The target is an acylphosphatase-like domain-containing protein from Aphanomyces: MASDAMEVVVLRLDHLKDRPSYVSTLRTWIQETKLNGRLVSRSNLHLVVVEGASEAIDKLLNKFETEPIDTNARNERCVDRFYDVVGRETREVAKLKPGFTDMQLLNDAMMESLIVKEWGMPKDWLESARATERTKRFAAWKEQAKLARKQNRRRTAQERDETKQKNQSAKRQKVDKADNSEAET

The starting design is a 65-residue minibinder: MKREVIPANPDKSLSEIPSVNQKEFKRKAEKAFKEADKIAKKEGLKELGQYLEVDGKLFELRYKR

Backbone model:
């Protein structure tokens, strides 16, 4: 009976290229999972605060991993996993009003007043989200893309060398065969 | 166009609204709703929220175009 503890999770999103579409999808996901949440933005910082049953939060995070929500540089809907889980903890008393609302803050100080003071989350969560310009997932994706291009260049070079060796071996074998024929009278 | 104000925390009631300085609340709320209208028009949003602080208390403002 005690398997559905109430939890809060804070997600840091990357840039919201198509905010109306992102918000529409997020609202649907939060409604479907029966969570309460707010998207709270100030300048480049976008935090999704979600409160509800642990199982529902797991379902929401799975949707972030498996369903399209973002729009890529080519203006296409995509499965964009450019979000970070900033923090997740259990709590005894709900701190979010019901439903989901897209919130844009009037000043920088309001983010701390809301996240830390009003909603009672650790200040370290906010500080860690503020510490970077982009999500850790974006940085990891960028590094993997760089490594893949490097490996592809190595593979292409190896394939060229192997072809060269085959051509040299075949040429050498052909010459040896002809020489043997001429030398044997 | 619709404008709504509620306390930011579910443990708090609408009685918090009359408990703060009313001149300052009205001034800040009107400024916040004007900014919300500007942002919503610019970004093509049909609704948008903001937070407002008066006398150390937080209020959730909701705006619909």
């Amino acid at each position: 009976m005690a398997s559905d503890a109430m939890e809060v999770v804070v997600l840091r999103l990357d840039h919201l290229k198509d905010r109306p579409s992102y918000v529409s999808t997020l609202r649907t996901w939060i409604q479907e999972t029966k969570l309460n949440g707010r998207l709270v933005s100030r300048s480049n910082l976008h935090l999704v605060v979600v409160e509800g049953a642990s199982e529902a939060i797991d379902k929401l995070l799975n949707k972030f991993e498996t369903e399209p929500i973002d729009t890529n540089a080519r203006n296409e809907r995509c499965v964009d996993r450019f979000y970070d889980v900033v923090g997740r903890e259990t709590r005894e008393v709900a701190k979010l009003k019901p439903g989901f609302t897209d919130m844009q803050l009037l000043n920088d100080a309001m983010m701390e007043s809301l996240i830390v003071k009003e909603w009672g989350m650790p200040k370290d969560w906010l500080e860690s989200a503020r510490a970077t310009e982009r999500t850790k997932r974006f940085a990891a994706w960028k590094e993997q893309a760089k490594l893949a291009r490097k490996q592809n260049r190595r593979r292409t070079a190896q394939e060229r060398d192997e072809t060269k060796q085959k051509n040299q071996s075949a040429k050498r074998q052909k010459v040896d065969k002809a020489d043997n024929s001429e030398a044997e009278t | 166009m619709k404008r709504e104000v509620i306390p930011a925390n579910p443990d708090k009631s609408l009685s918090e609204i009359p408990s703060v300085n009313q001149k300052e609340f009205k001034r800040k709320a009107e400024k916040a709703f004007k900014e919300a209208d500007k942002i919503a028009k610019k970004e093509g949003l049909k609704e948008l929220g903001q937070y407002l602080e008066v006398d150390g208390k937080l209020f959730e403002l909701r705006y619909k175009r």

The site centres on a target strand, T101 to L105, which pairs with the binder's second strand. Around it lie the target's V93 to K97 loop, R38 and V40 on another strand, and helical residues including R19, P20, R27, M110, L114, E118 and W119. All structures and binding outcomes here are computational predictions, not measurements. Each variant is compared with its parent, the best design so far.

## Position 62

Does R62->V confer improved recognition of the target?

No; predicted recognition is essentially unaffected, and the parent stays. R62, on the binder's third strand, sits near the similarly charged target R38. Valine removes that charge and only grazes target T101, suggesting that the repulsion costs little.

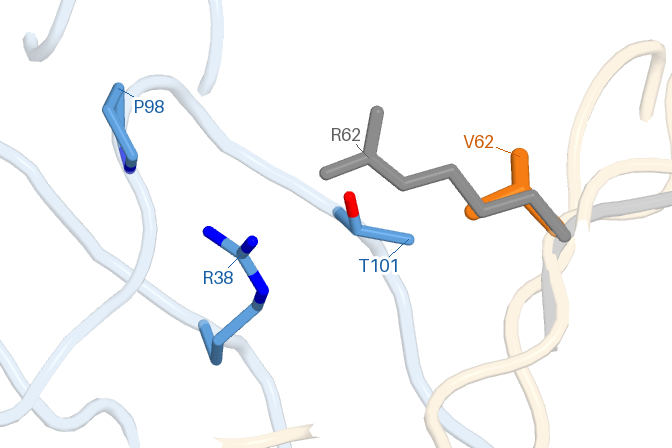
R62->V beside target R38, P98 and T101, with the old side chain gray, the new one orange and target residues blue. Dashes in these pictures mark polar contacts in a single prediction; only those that persist from model to model count as bonds in the text.

## Position 61

Does L61->A strengthen, weaken or preserve binding?

It strengthens binding, by this prediction, and is carried forward. On the binder's third strand, leucine just brushes target M103, while alanine makes no lasting target contact. The contacts do not explain the gain.

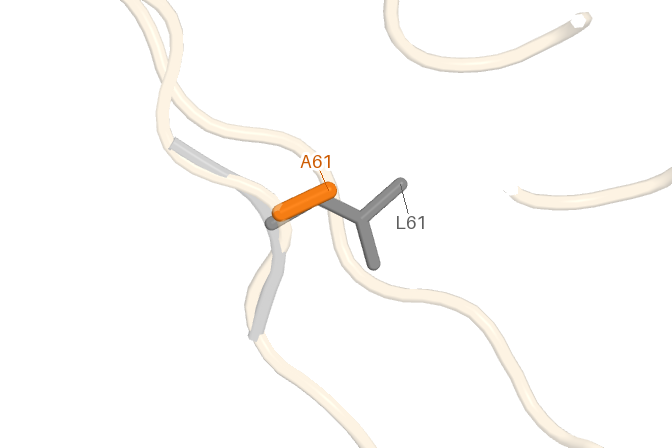
L61->A, with no target residue near enough to draw.

## Position 50

Might the Q50->G variant be expected to bind more poorly?

Yes, far poorer binding is expected, so the parent stands. Q50, on the binder's second strand, rests against target L106; with glycine, the binder cannot be placed reliably. Lost packing and a more flexible strand may be responsible, at least in this parent.

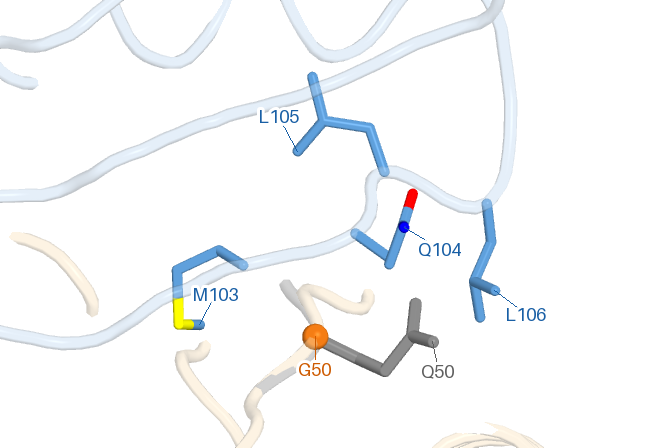
Q50->G beside target M103, Q104, L105 and L106.

## Position 10

Does P10->A sacrifice binding strength?

No, predicted strength improves, and this variant becomes the parent. Proline in this binder loop lies against target A94, K95 and L96. Alanine lies against target K95, L96 and K97 and adds a backbone-to-backbone hydrogen bond with K95, plausibly because it has the amide hydrogen that proline lacks.

Nearby, binder P7 gains packing on target K97, the backbone of binder A8 bonds to target W119, and binder N9 bonds to the backbone of target E118.

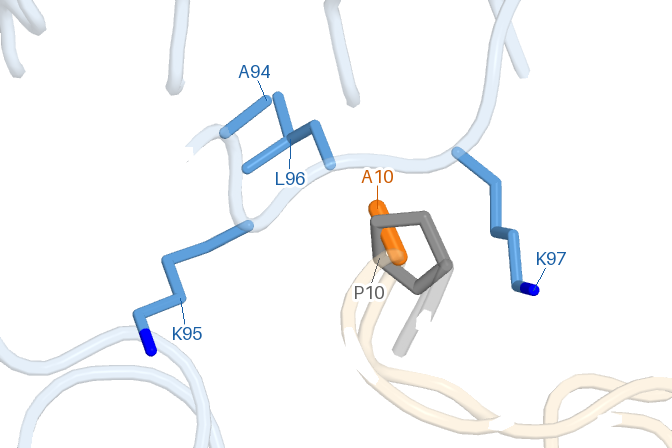
P10->A beside target A94, K95, L96 and K97.

## Positions 9 and 10

Do N9->E and A10->Q together improve recognition?

No, predicted recognition worsens greatly, and neither is kept. In the parent's loop, N9 hydrogen-bonds to target E118 and A10 to target K95; the variant has no dependable bound arrangement. Glutamate may be repelled by E118, or glutamine may crowd the target loop, but the effects cannot be separated.

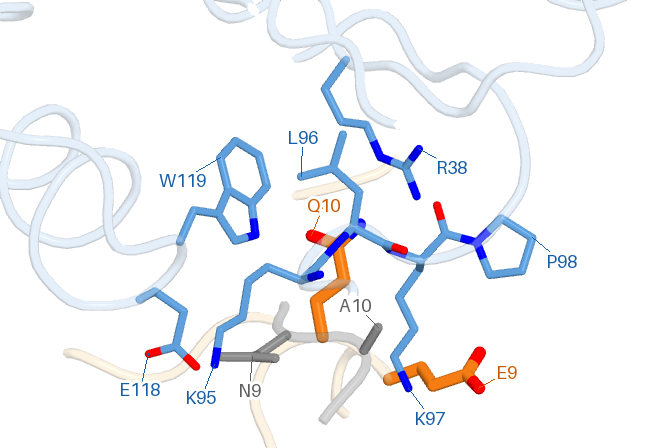
N9->E and A10->Q overlaid on the parent's bound position, near target residues including K95, L96, K97, E118 and W119.

## Positions 11 and 62

What is the best estimate for D11->E with R62->T: stronger, weaker or unchanged binding?

Stronger, by this computed estimate, and both are carried forward. In the binder's loop, E11 keeps aspartate's salt bridge with target K95 and adds packing on target V93 and K95, perhaps through its longer reach. On the third strand, T62 settles against target T101, which arginine only skims in the parent. Binder E43 and Q50 lose hydrogen bonds to target Q104. Neither replacement can be credited alone.

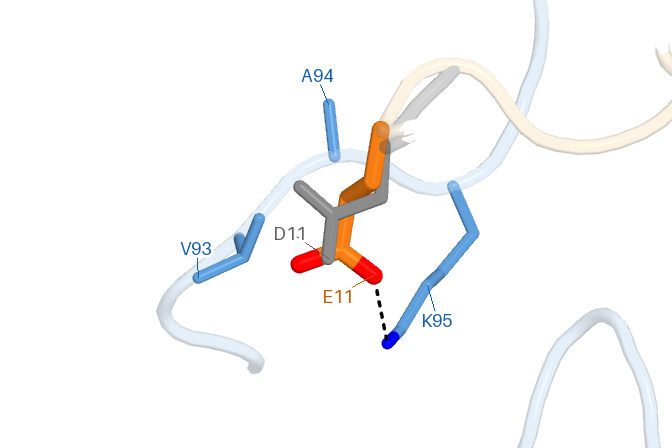
D11->E beside target V93, A94 and K95.

## Positions 10 and 49

Might a variant with A10->P and G49->A bind more poorly?

Yes, much poorer binding is expected, and the parent stays. Binder A10 bonds backbone to backbone with target K95, as second-strand G49 does with target D102 and Q104. The variant yields no trustworthy complex. Proline reverses an earlier gain, but earlier designs dock with it, so the added methyl group at 49 may also interfere.

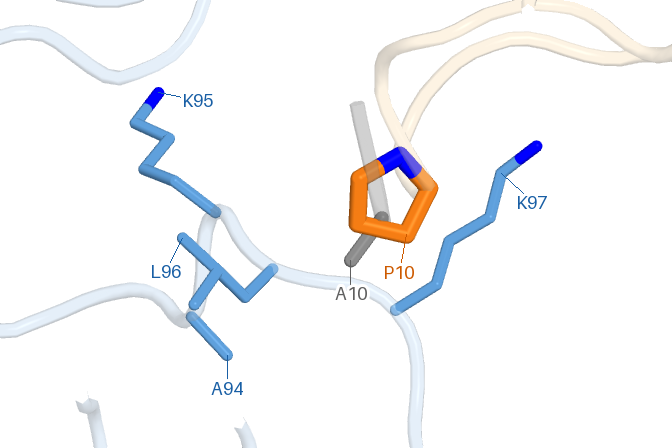
A10->P beside target A94, K95, L96 and K97.

## Methionine at 39

Does I39->M sacrifice binding strength?

No, predicted strength is roughly preserved, and the parent is retained. From the binder's second helix, isoleucine and methionine alike make only glancing contact with target Q104. Neither nonpolar side chain is a good partner for its amide.

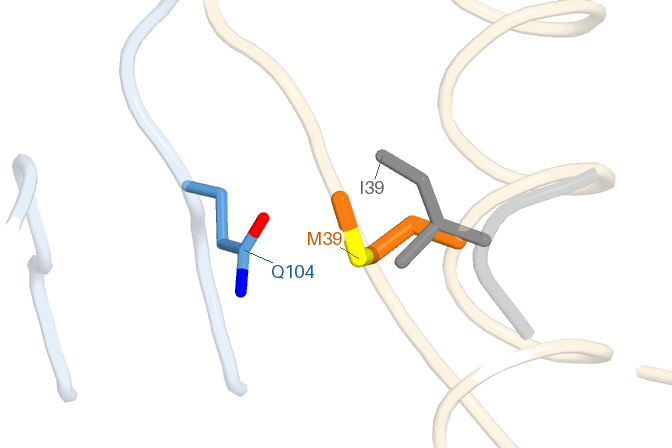
I39->M beside target Q104.

## Threonine at 39

Does I39->T confer improved recognition?

Yes, modelled recognition improves, making this the parent. Where isoleucine hardly reaches target Q104, threonine forms a hydrogen bond, so a small polar group appears to suit this helix position.

Elsewhere, the backbone of binder E35 bonds to target Q104, binder E43 gains a salt bridge with target R19, and binder L48 meets target M103. Binder Y51 loses its packing on target M110.

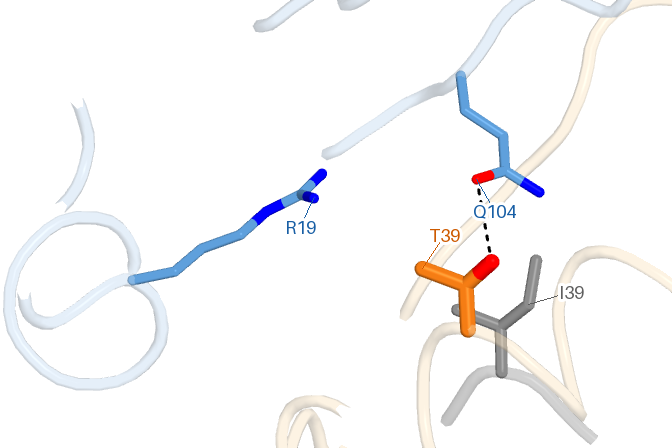
I39->T beside target R19 and Q104.

## Positions 7 and 61

Do P7->D and A61->Y strengthen, weaken or preserve binding?

They weaken it greatly, by this prediction, and are dropped. On the binder's first strand, P7 leans on target K97, while third-strand A61 grazes target M103. Neither new residue holds a target contact.

Binder I6 also leaves target K97, and hydrogen bonds from binder A8 to target W119 and from binder N9 to the target E118 backbone disappear. Packing gained by binder E35 on target L106 and binder Y51 on target M110 does not compensate. The losses cluster around position 7, though tyrosine may contribute.

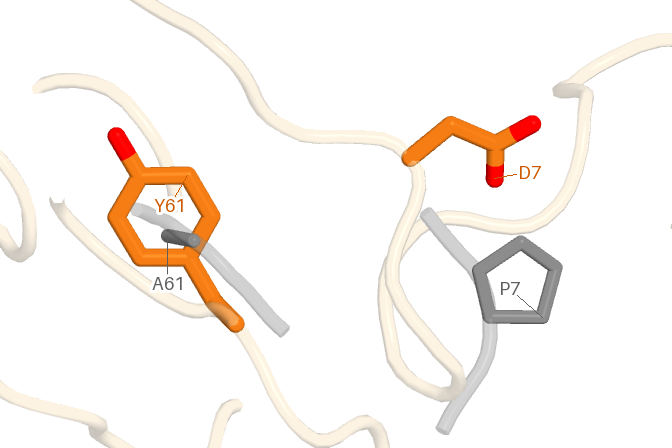
P7->D and A61->Y, with the parent overlaid on the variant's bound position and no target residue near enough to draw.

## Position 49

Might G49->W be expected to impair binding?

Yes, far poorer binding is expected, and glycine stays. Binder G49 pairs with the backbone of target D102 and Q104, whereas the tryptophan variant finds no convincing placement. Together with the earlier alanine variant, this suggests that the paired strands leave little room for a side chain here.

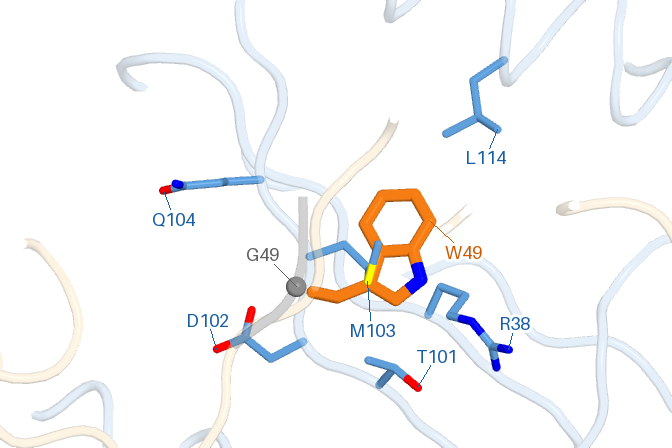
G49->W overlaid on the parent's bound position, near target R38, T101 to Q104 and L114.

## Positions 10 and 44

Do A10->Q and G44->I sacrifice binding strength?

Yes, much predicted strength is lost, and neither is kept. Binder A10 nestles against target K95 and L96, while G44, in the loop after the second helix, brushes target P20. The variant's placement is uncertain. Both variants containing Q10 fare badly, which hints at crowding, but isoleucine could also strain a turn that favors glycine.

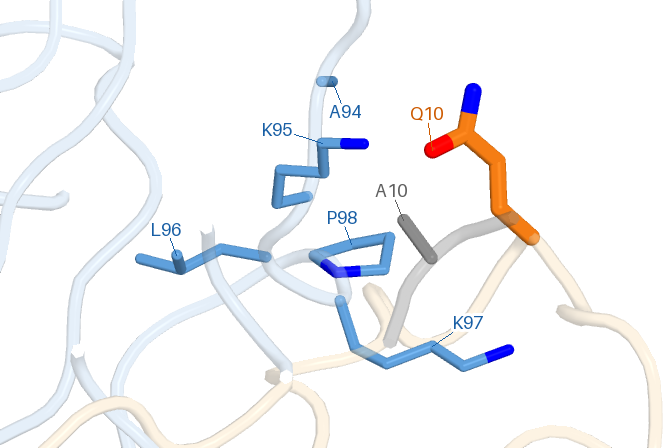
A10->Q overlaid on the parent's bound position, near target A94 to P98.

## Positions 53 and 60

Do E53->R and E60->H improve recognition?

No, predicted recognition worsens sharply, and the parent stands. Binder E53, on the second strand, only skims target M110 and S113. Binder E60, on the third, forms a salt bridge with target R38 and lies against target M103. No reliable complex emerges for the variant. Losing that charge pair is a plausible cause, although neither replacement is tested alone.

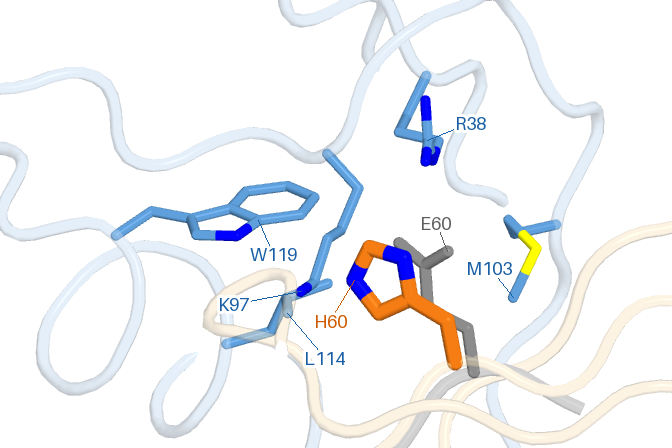
E60->H overlaid on the parent's bound position, near target R38, K97, M103, L114 and W119.

## Positions 50 and 52

Is Q50->G with L52->F estimated to strengthen, weaken or preserve binding?

The pair roughly preserves it, by this prediction, and is not adopted. On the binder's second strand, Q50 hydrogen-bonds to target Q104 and packs against it and L106; glycine merely grazes target M103 and Q104. Either residue at 52 scarcely meets target M110.

Binder Y51 loses packing on target V40 and its backbone bond with target Q104 but gains contact with M110, while binder E35 gains packing on target L106. Q50->G alone is very damaging in an earlier parent, so either F52 or the intervening replacements may cushion it.

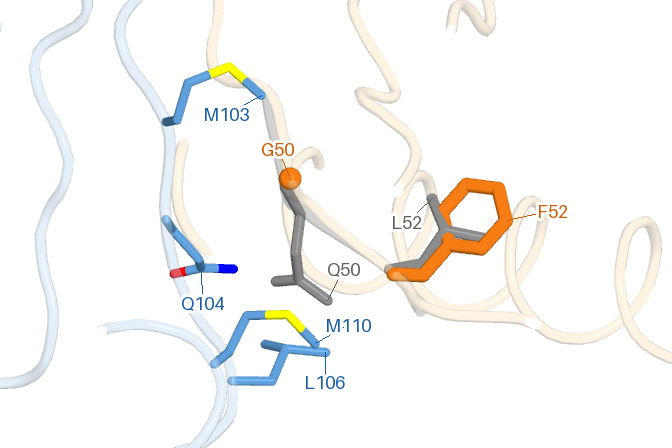
Q50->G and L52->F beside target M103, Q104, L106 and M110.

## Position 35

Might the E35->K variant bind more poorly?

No; binding is expected to be similar, and the parent stays. E35, on the binder's second helix, bonds through its backbone to target Q104, whereas lysine just brushes target L106. Binder L48 loses packing on target M103, and binder Q50 loses its bond and packing with Q104. These contacts appear dispensable in this setting.

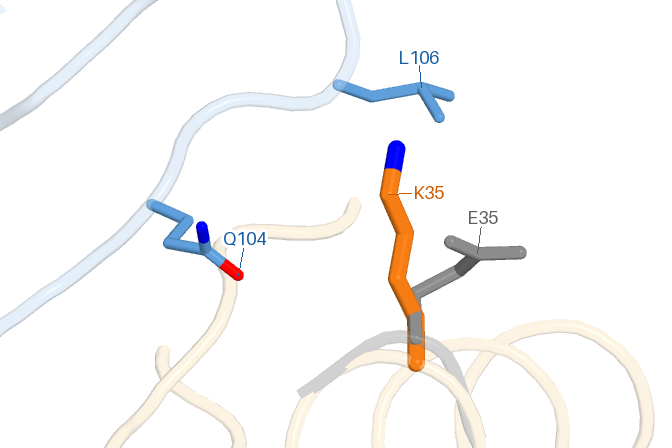
E35->K beside target Q104 and L106.

## The design and its interface

The best design overall carries P10->A, D11->E, I39->T, L61->A and R62->T: MKREVIPANAEKSLSEIPSVNQKEFKRKAEKAFKEADKTAKKEGLKELGQYLEVDGKLFEATYKR

It is predicted to bind far better than the start, with a confidently modelled interface.

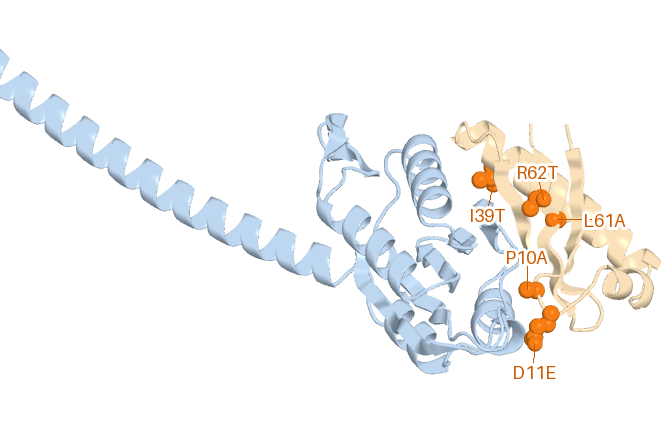
The final complex, with the target pale blue, the binder pale orange and side chains that differ from the start as orange spheres.

The predictions favor a binder strand paired with target D102 and Q104, with glycine at 49. Binder Y51 and L58 cover the largely hydrophobic surface around target L114, though neither is varied. Small residues are favored at two further binder positions: threonine at 39, bonding to target Q104, and alanine at 61.

In the binder's loop, they favor alanine at 10, its backbone free to bond with target K95, supported by P7 against target K97 and N9 against target E118. Binder glutamates at 11, 43, 47 and 60 meet target K95, R19, R27 and R38, respectively, although their separate contributions are untested.

The predictions argue against bulk at binder position 49 and proline at 10, and glycine at 50 is risky. Judging only from paired replacements, they also discourage acidic residues at 7 and 9, glutamine at 10 and giving up the glutamate at 60.